Editing a nanobody against a bacterial cupin protein

The target is a mannose-6-phosphate isomerase-like protein of the cupin superfamily, from Actinomycetota. The site in question spans several strands and nearby loops, and the binder is a 118-residue nanobody.

Target sequence, possibly one domain of the protein: MNQNVVSDSADVYPAKFVSKPWGREMIFAEIDDLYVGKVLYVNAGESLSLQLHNEKTETICVVAGRGRLEFGSDPDALEGAAFGPGDVVHLPAGVLHRLSAEENLVVAEVSTAFSGWRDDVVRVDDRYGRSGTTAP

Starting nanobody: QVQLQESGGGLVQAGGSLRLSCAASGTTLSLYLNGWYRQAPGKEREFVATIAPRGITNYADSVKGRFTISRDNAKNTVYLQMNSLKPEDTAVYYCAVWDTYSGTKRYWGQGTQVTVSS

The predicted pose of the binder on its target:
């Protein structure tokens, strides 16, 4: 890992982008032991994995586009909701969730930056071959 | 060849306790989401509890505070401790693992009967 998107001194830095099979994410904050801030760019027709976190809690908000959010405790009986601009969801640790884009979707995310947050994903289903892993 | 074998079911009076076990082979439970479901006569199979690889658990509202899911990684076995049992808990209990390396399926055990008499 080269450098955080947020430094110890006030300065202006380019955003860090991470490629994903469904699109890309822009990391704009990584403050150890406090918070992570990201923007997710999800290409139309793509979907994130069905996943939960052991310890991470997160809140996500749609900035642009349209999608669906599936969530719940029972992998066989997820709730689903349309997820569009201005919609917000808080996802506690242990809650299964899957975000899918109907249109190109832009989502803001904040989450907890506890020790080990980078590997805290349990994928239950993934169309991109990452099931059972923590791979980005 | 994922195989799950439940045990520990039986007849118990209301207010009693039982501990179910699910021994696994052909998979490593600690790598995947594990769970317990139950099916009462004439009803659909319903969620009871899950445990994630690093130990976070979830429970159906109807069992919170009474049931505890746990796992012994050395024995490759997941447990369901059932306390304060009610007649409504009568069902066949199934364990499950979401072993996505072996496929895209969740795997089920054969089930163990729990009967709670009033």
């Amino acid at each position: 890992m080269n450098q955080n998107v947020v430094s110890d001194s006030a300065d202006v830095y380019p955003a860090k982008f991470v490629s994903k099979p469904w699109g890309r994410e822009m990391i704009f904050a990584e403050i150890d032991d406090l918070y992570v801030g990201k923007v997710l760019y999800v290409n139309a027709g793509e979907s994130l994995s069905l996943q939960l976190h052991n310890e991470k809690t997160e809140t996500i908000c749609v900035v642009a586009g349209r999608g669906r959010l599936e969530f719940g405790s029972d992998p066989d009986a997820l709730e689903g909701a349309a997820f569009g601009p201005g919609d917000v969801v808080h996802l506690p640790a242990g809650v299964l969730h899957r975000l899918s884009a109907e249109e190109n979707l832009v989502v803001a995310e904040v989450s907890t930056a506890f020790s080990g947050w980078r590997d805290d994903v349990v994928r239950v289903d993934d169309r991109y071959g990452r099931s059972g892993t923590t791979a980005p | 060849q994922v195989q799950l074998q439940e045990s520990g079911g039986g007849l118990v009076q209301a207010g009693g306790s039982l501990r179910l076990s699910c021994a696994a082979s052909g998979t490593t439970l600690s790598l995947y989401l594990n769970g317990w479901y139950r099916q009462a006569p004439g009803k659909e199979r319903e969620f009871v509890a899950t445990i994630a690889p690093r130990g976070i658990t979830n429970y159906a509202d109807s069992v919170k505070g009474r049931f505890t899911i746990s796992r012994d990684n050395a024995k490759n076995t997941v447990y369901l401790q059932m306390n304060s049992l009610k007649p409504e808990d009568t069902a066949v209990y199934y364990c499950a693992v979401w072993d996505t390396y072996s496929g895209t399926k969740r795997y089920w055990g054969q089930g163990t009967q729990v009967t709670v008499s009033s």

The target site includes nonpolar Leu52, Pro75, Val122 and Val124, acidic Asp74, Asp76, Asp125 and Asp126, and polar Asn54, Ser73 and Ser131. All structures and outcomes here are predicted by computation, and none is measured in a laboratory. Each design adds edits to the parent sequence, meaning the best nanobody so far. Numbering runs sequentially along each chain and follows no antibody scheme.

1. What happens with serine in place of Thr50 and valine in place of Pro53? Both sit in CDR2, the nanobody's second binding loop, where Thr50 grazes target Ser73 and Pro53 rests against target Val122. The design comes out behind in the prediction and is dropped. It has no reliable bound position from which to read contacts, though losing proline's rigid ring may loosen the loop.

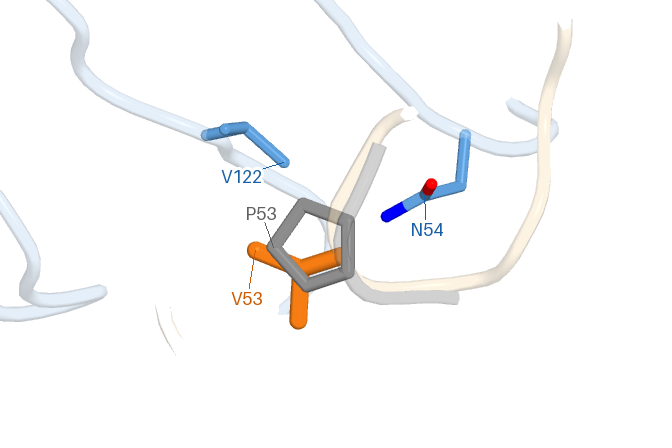
Valine (orange) in place of Pro53 (gray), overlaid on the parent's pose, with target Asn54 and Val122 (blue). These views use one predicted model apiece and draw its polar contacts as dashes; the text follows the consensus of the predictions, so the two can differ.

2. What about isoleucine in place of both Pro53 and Trp98? Pro53 meets target Val122, while Trp98, in CDR3, lies against target Pro75 and Val124. The prediction puts this design behind, and its placement is uncertain. Isoleucine keeps both positions nonpolar, so the shape of one or both original rings probably matters.

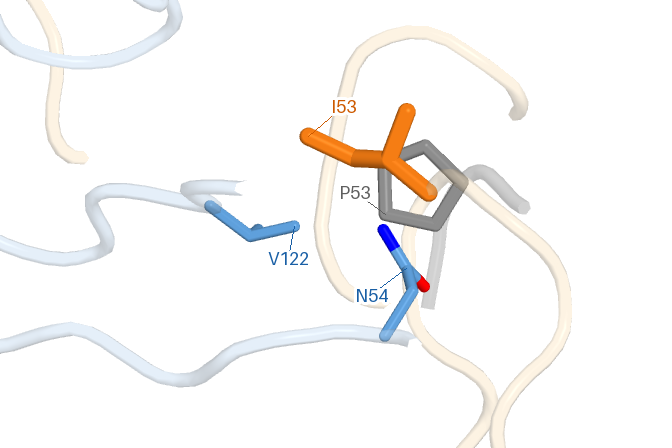
Isoleucine in place of Pro53, overlaid on the parent's pose, with target Asn54 and Val122.

3. How does the nanobody fare with phenylalanine in place of Tyr32 and aspartate in place of Thr100? Tyr32, in CDR1, touches target Gly132, and Thr100, in CDR3, touches target Ser131. This design comes out ahead in the prediction and becomes the parent sequence. Phe32 contacts both of those target residues, while Asp100 hydrogen-bonds to target Ser131 and the backbone of target Asp126. These bonds may outweigh repulsion from nearby target Asp125, though either edit could supply the gain.

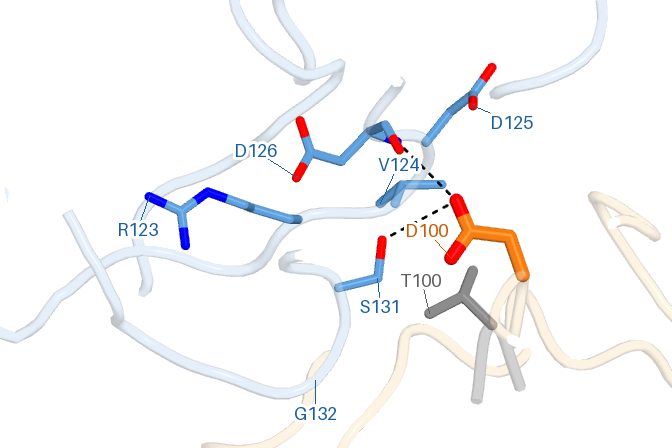
Aspartate in place of Thr100, with target Asp125, Asp126 and Ser131.

4. What follows from threonine in place of both Gly55 and Asn58? In CDR2, Gly55 brushes target Asn54, while Asn58 touches target Ser73 and hydrogen-bonds to the backbone of target Gly94. The design falls behind in the prediction. Thr55 still only brushes its neighbor, and Thr58 keeps the serine contact without the hydrogen bond. The cost could lie in that bond or in the loss of glycine's backbone freedom.

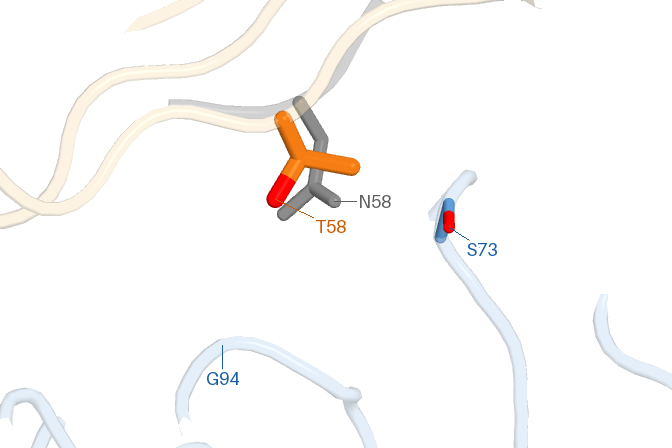
Threonine in place of Asn58, with target Ser73 and Gly94.

5. What if CDR1 has methionine in place of Phe32 and proline in place of Leu33? Phe32 lies against target Ser131 and Gly132, and Leu33 against target Val124. In the prediction, this design comes out far behind, with no dependable binding arrangement. Proline may distort the backbone, or methionine may be a poor substitute for a flat ring.

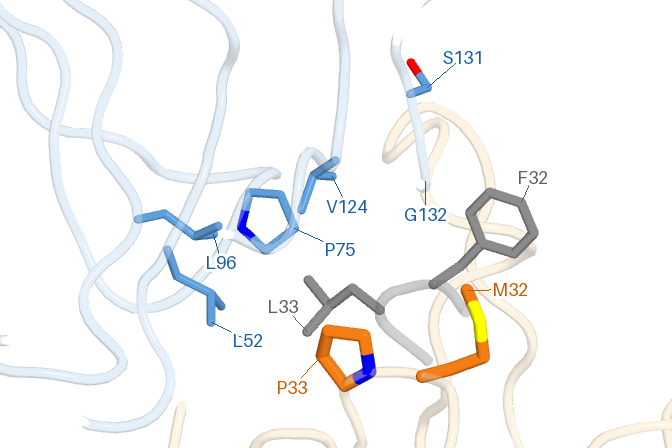
Proline in place of Leu33 and methionine in place of Phe32, with target Val124, Ser131 and Gly132.

6. How about leucine in place of Phe32 and arginine in place of Lys105? Phe32 meets target Ser131 and Gly132, while Lys105, in CDR3, forms a salt bridge with target Asp125. The design lands far behind in the prediction and cannot be placed with confidence. The edits preserve nonpolar character and positive charge, respectively, which suggests that shape matters at one position or both.

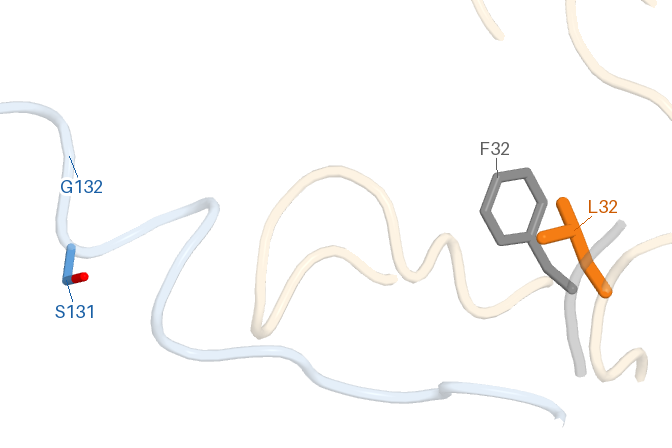
Leucine in place of Phe32, with target Ser131 and Gly132.

7. What comes of phenylalanine in place of Leu33 and glycine in place of Asp100? Leu33 touches target Val124, and Asp100 hydrogen-bonds to target Asp126 and Ser131. The prediction leaves this design far behind, its contacts unresolved. Glycine has no side chain to make those bonds, and phenylalanine may crowd the space that leucine fills.

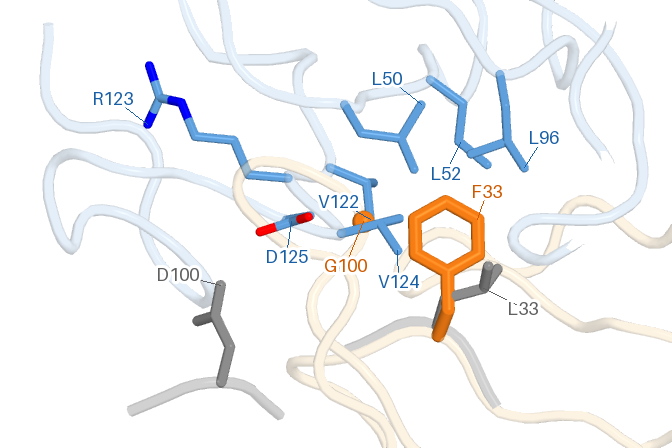
Glycine in place of Asp100 and phenylalanine in place of Leu33, overlaid on the parent's pose, with target Leu52, Val124 and Asp125.

8. What is the effect of lysine in place of Leu31 and glutamine in place of Ile56? Leu31, in CDR1, just reaches target Gly132, while Ile56, in CDR2, sits against target Asn54, Ala93 and Gly94. This design comes out far behind in the prediction, without a trustworthy bound structure. Both edits make a nonpolar side chain polar, possibly at the expense of close packing.

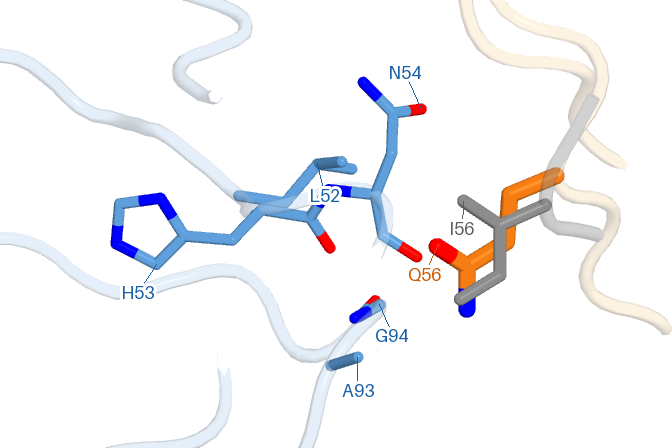
Glutamine in place of Ile56, with target Asn54, Ala93 and Gly94.

9. Where does the design stand with proline in place of Asn58 and glycine in place of Arg106? Asn58 contacts target Ser73 and Gly94, and Arg106, in CDR3, forms a salt bridge with target Asp76. It stands far behind in the prediction, and no clear placement emerges. Glycine cannot pair with an acid and proline cannot donate a hydrogen bond, so either edit could be responsible.

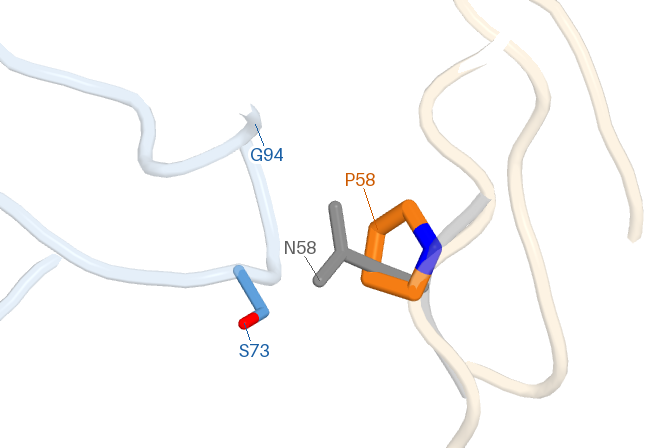
Proline in place of Asn58, overlaid on the parent's pose, with target Ser73 and Gly94.

10. What does glycine in place of Arg54 do? This CDR2 arginine leans on target Asn54, makes a backbone hydrogen bond to it, and forms a salt bridge with target Glu55. The design comes out ahead in the prediction, and Gly54 joins the parent sequence. Only the backbone bond remains, so the contacts do not explain the gain. Perhaps glycine lets the loop turn with less strain.

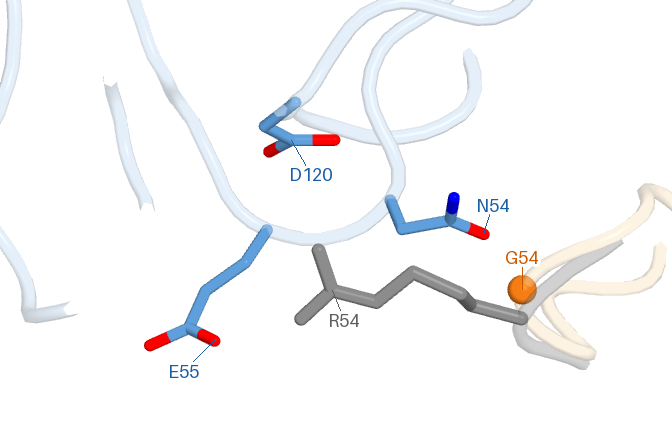
Glycine in place of binder Arg54, with target Asn54, Glu55 and Asp120.

11. What happens with tyrosine in place of Leu33 and serine in place of Asn58? Leu33 meets target Val124, while Asn58 touches target Ser73 and bonds to the backbone of target Gly94. The pair comes out far behind in the prediction, with its position on the target in doubt. As in design 7, an aromatic ring may be too bulky at position 33, although the shorter serine could also contribute.

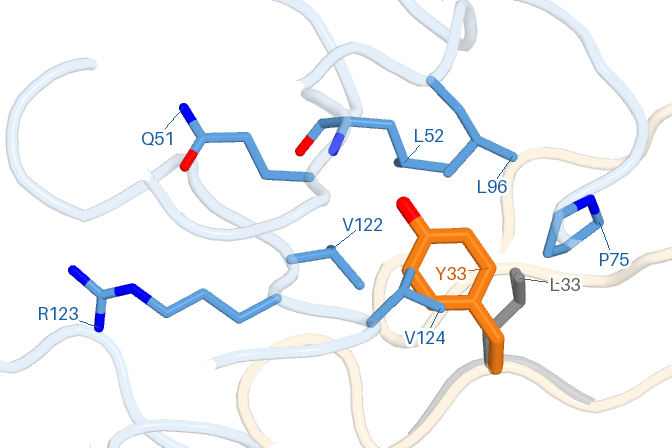
Tyrosine in place of Leu33, overlaid on the parent's pose, with target Leu52, Pro75 and Val124.

12. What about glutamate in place of Leu33 and leucine in place of Pro53? The original residues rest on target Val124 and Val122, respectively. The prediction puts this design far behind and gives no reliable contacts. A charge beside the nonpolar valines is plausibly costly, and leucine lacks proline's hold on the backbone.

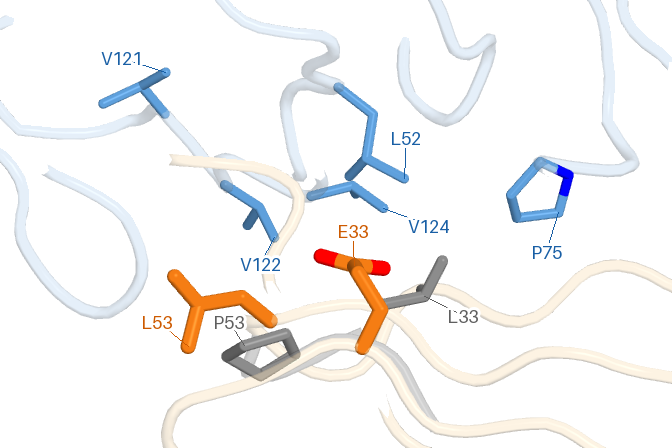
Leucine in place of Pro53 and glutamate in place of Leu33, overlaid on the parent's pose, with target Leu52, Val122 and Val124.

13. How does a design fare with alanine in place of Leu31 and glutamine in place of Ile56? Leu31 skims target Gly132, and Ile56 contacts target Asn54, Ala93 and Gly94. It comes out behind in the prediction. Ala31 makes no lasting contact, Gln56 loses target Ala93, and binder Phe32 loses target Ser131. These losses apparently outweigh a new contact from binder Ala52 to target Leu52 and a salt bridge from binder Lys105 to target Asp125.

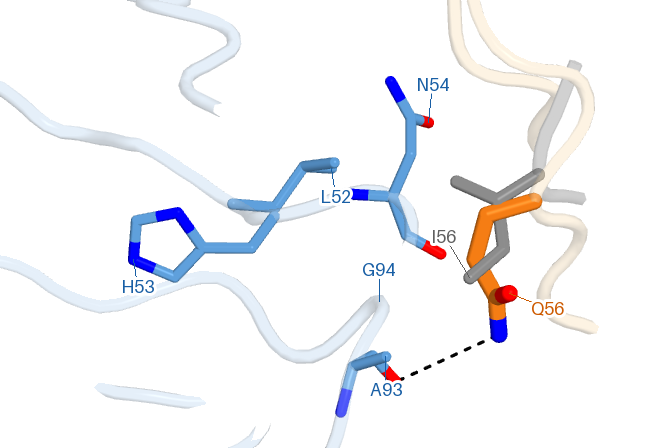
Glutamine in place of Ile56, with target Leu52, Asn54, Ala93 and Gly94.

14. What if CDR2 has tryptophan in place of Thr50 and glutamine in place of Asn58? Thr50 hardly reaches target Ser73, while Asn58 touches that serine and bonds to target Gly94. In the prediction this design comes out ahead, and both edits are kept. Trp50 spreads across target Leu52, Pro75 and Gly94 and hydrogen-bonds to the backbone of target Ser73, while binder Ala52 now meets target Val122. Gln58 keeps only the serine contact. The large ring plausibly fills unused space, though neither edit is tested alone.

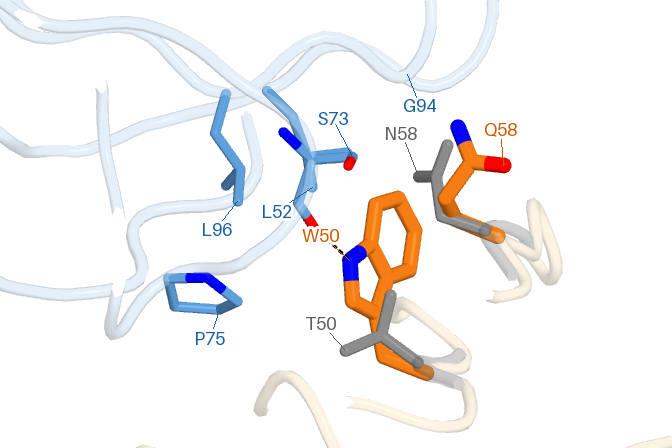
Tryptophan in place of Thr50 and glutamine in place of Asn58, with target Leu52, Ser73, Pro75 and Gly94.

15. What does leucine in place of Asp100 do? The aspartate sits near the like charge of target Asp125 and hydrogen-bonds to target Ser131 and the backbone of target Asp126. This single edit comes out far behind in the prediction. Leu100 trades those bonds for contact with target Val124, binder Phe32 loses target Ser131, and the binder's framework residue Tyr37 shifts from target Asp74 to Asp76. The hydrogen bonds seem to be worth more than relief from the repulsion.

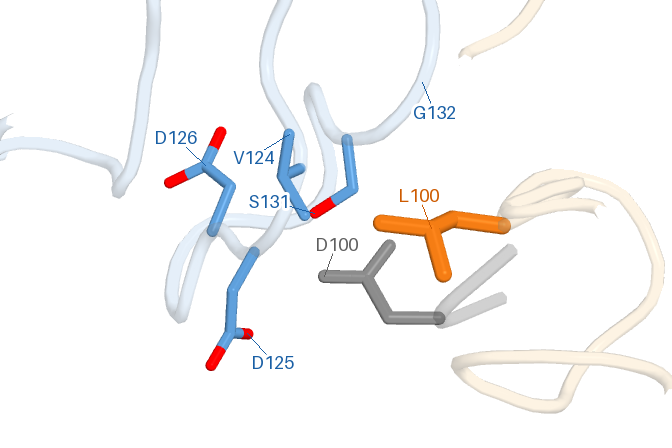
Leucine in place of Asp100, with target Val124, Asp125, Asp126 and Ser131.

16. What results from lysine in place of Phe32 and serine in place of Asp100? Phe32 lies on target Ser131 and Gly132, and Asp100 bonds to target Asp126 and Ser131. The design ends up behind in the prediction. Lys32 only grazes its partners, and Ser100 retains just the bond to target Ser131. Reduced packing or the missing backbone bond may account for this, even though binder Gln58 gains a hydrogen bond to the backbone of target Gly94.

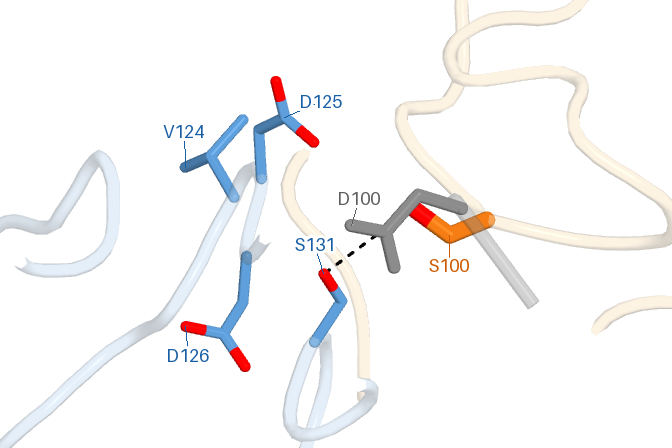
Serine in place of Asp100, with target Asp125, Asp126 and Ser131.

17. How about histidine in place of Tyr101 and valine in place of Thr104? Neither of these CDR3 residues touches the target consistently. The design comes out ahead in the prediction and becomes the parent sequence. His101 rests against target Ser131 and hydrogen-bonds to its backbone, while Val104 makes no steady contact. The new bond is a plausible reason, but valine could also help by shaping the loop.

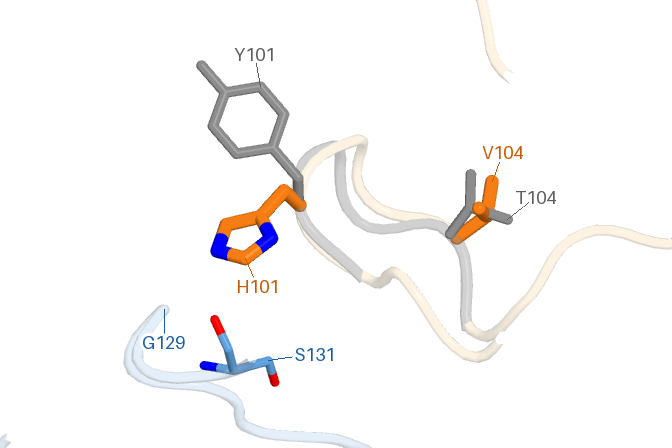
Histidine in place of Tyr101 and valine in place of Thr104, with target Gly129 and Ser131.

18. What follows from tyrosine in place of Asp100 and asparagine in place of Arg106? Asp100 bonds to target Asp126 and Ser131, and Arg106 pairs with target Asp76. The prediction places this design far behind, so the parent sequence stands. Tyr100 merely brushes target Asp125 and Ser131, and Asn106 scarcely reaches target Asp76. Binder Ile56 gains contact with target Gly94, but binder Phe32, Trp50 and Ala52 lose target Ser131, Pro75 and Val122, respectively. Removing the polar anchors seems to unsettle the wider interface.

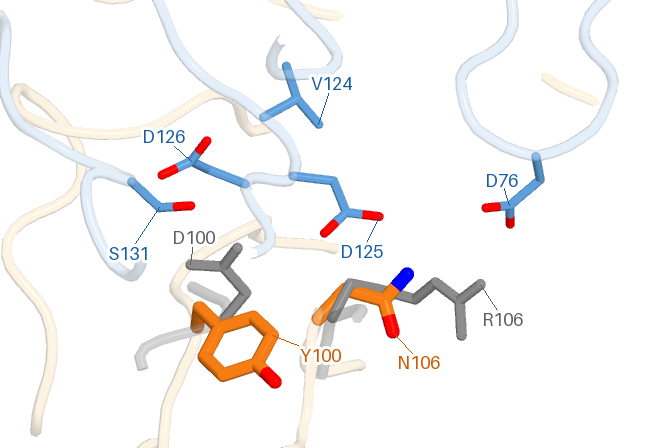
Tyrosine in place of Asp100 and asparagine in place of Arg106, with target Asp76, Asp125, Asp126 and Ser131.

Design 17 is the best overall, coming out far ahead of the starting nanobody in the prediction, with a confidently modelled interface. Its edits give it Phe32, Trp50, Gly54, Gln58, Asp100, His101 and Val104.

Final nanobody: QVQLQESGGGLVQAGGSLRLSCAASGTTLSLFLNGWYRQAPGKEREFVAWIAPGGITQYADSVKGRFTISRDNAKNTVYLQMNSLKPEDTAVYYCAVWDDHSGVKRYWGQGTQVTVSS

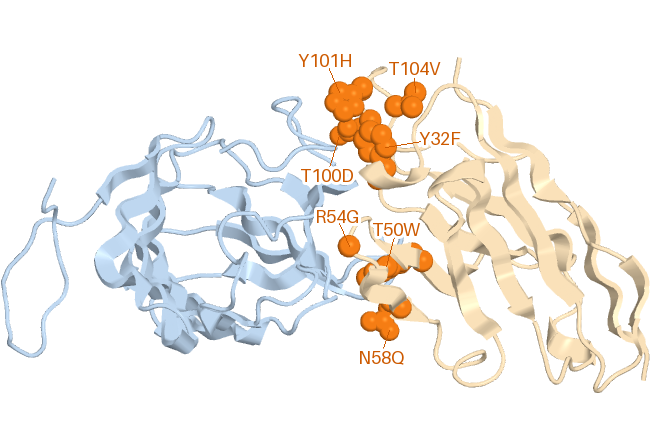
The final complex, with the target pale blue, the binder pale orange and side chains that differ from the start as orange spheres.

What does this target want from a binder? The predictions favor well-fitted nonpolar side chains over target Leu52, Pro75, Val122 and Val124, supplied by binder Leu33, Trp50, Ala52, Pro53 and Trp98. Beside them, the favored binder has a flat Phe32 against target Ser131 and Gly132, and a nonpolar Ile56 against target Asn54 and Ala93.

They also favor polar partners for the target's loops. Binder Asp100 bonds to target Asp126 and Ser131, His101 to the backbone of target Ser131, and Arg106 to target Asp76, while framework Tyr37 and Phe47 meet target Asp74. Single edits give the clearest evidence, favoring aspartate over leucine at binder position 100 despite a neighboring acid, and glycine over arginine at 54 despite a lost salt bridge.

The predictions disfavor designs that replace Leu33, Pro53, Ile56, Trp98, Asp100 or Arg106, or that remove the ring at position 32. Apart from Asp100, those cautions rest entirely on paired edits, so each position's share remains uncertain.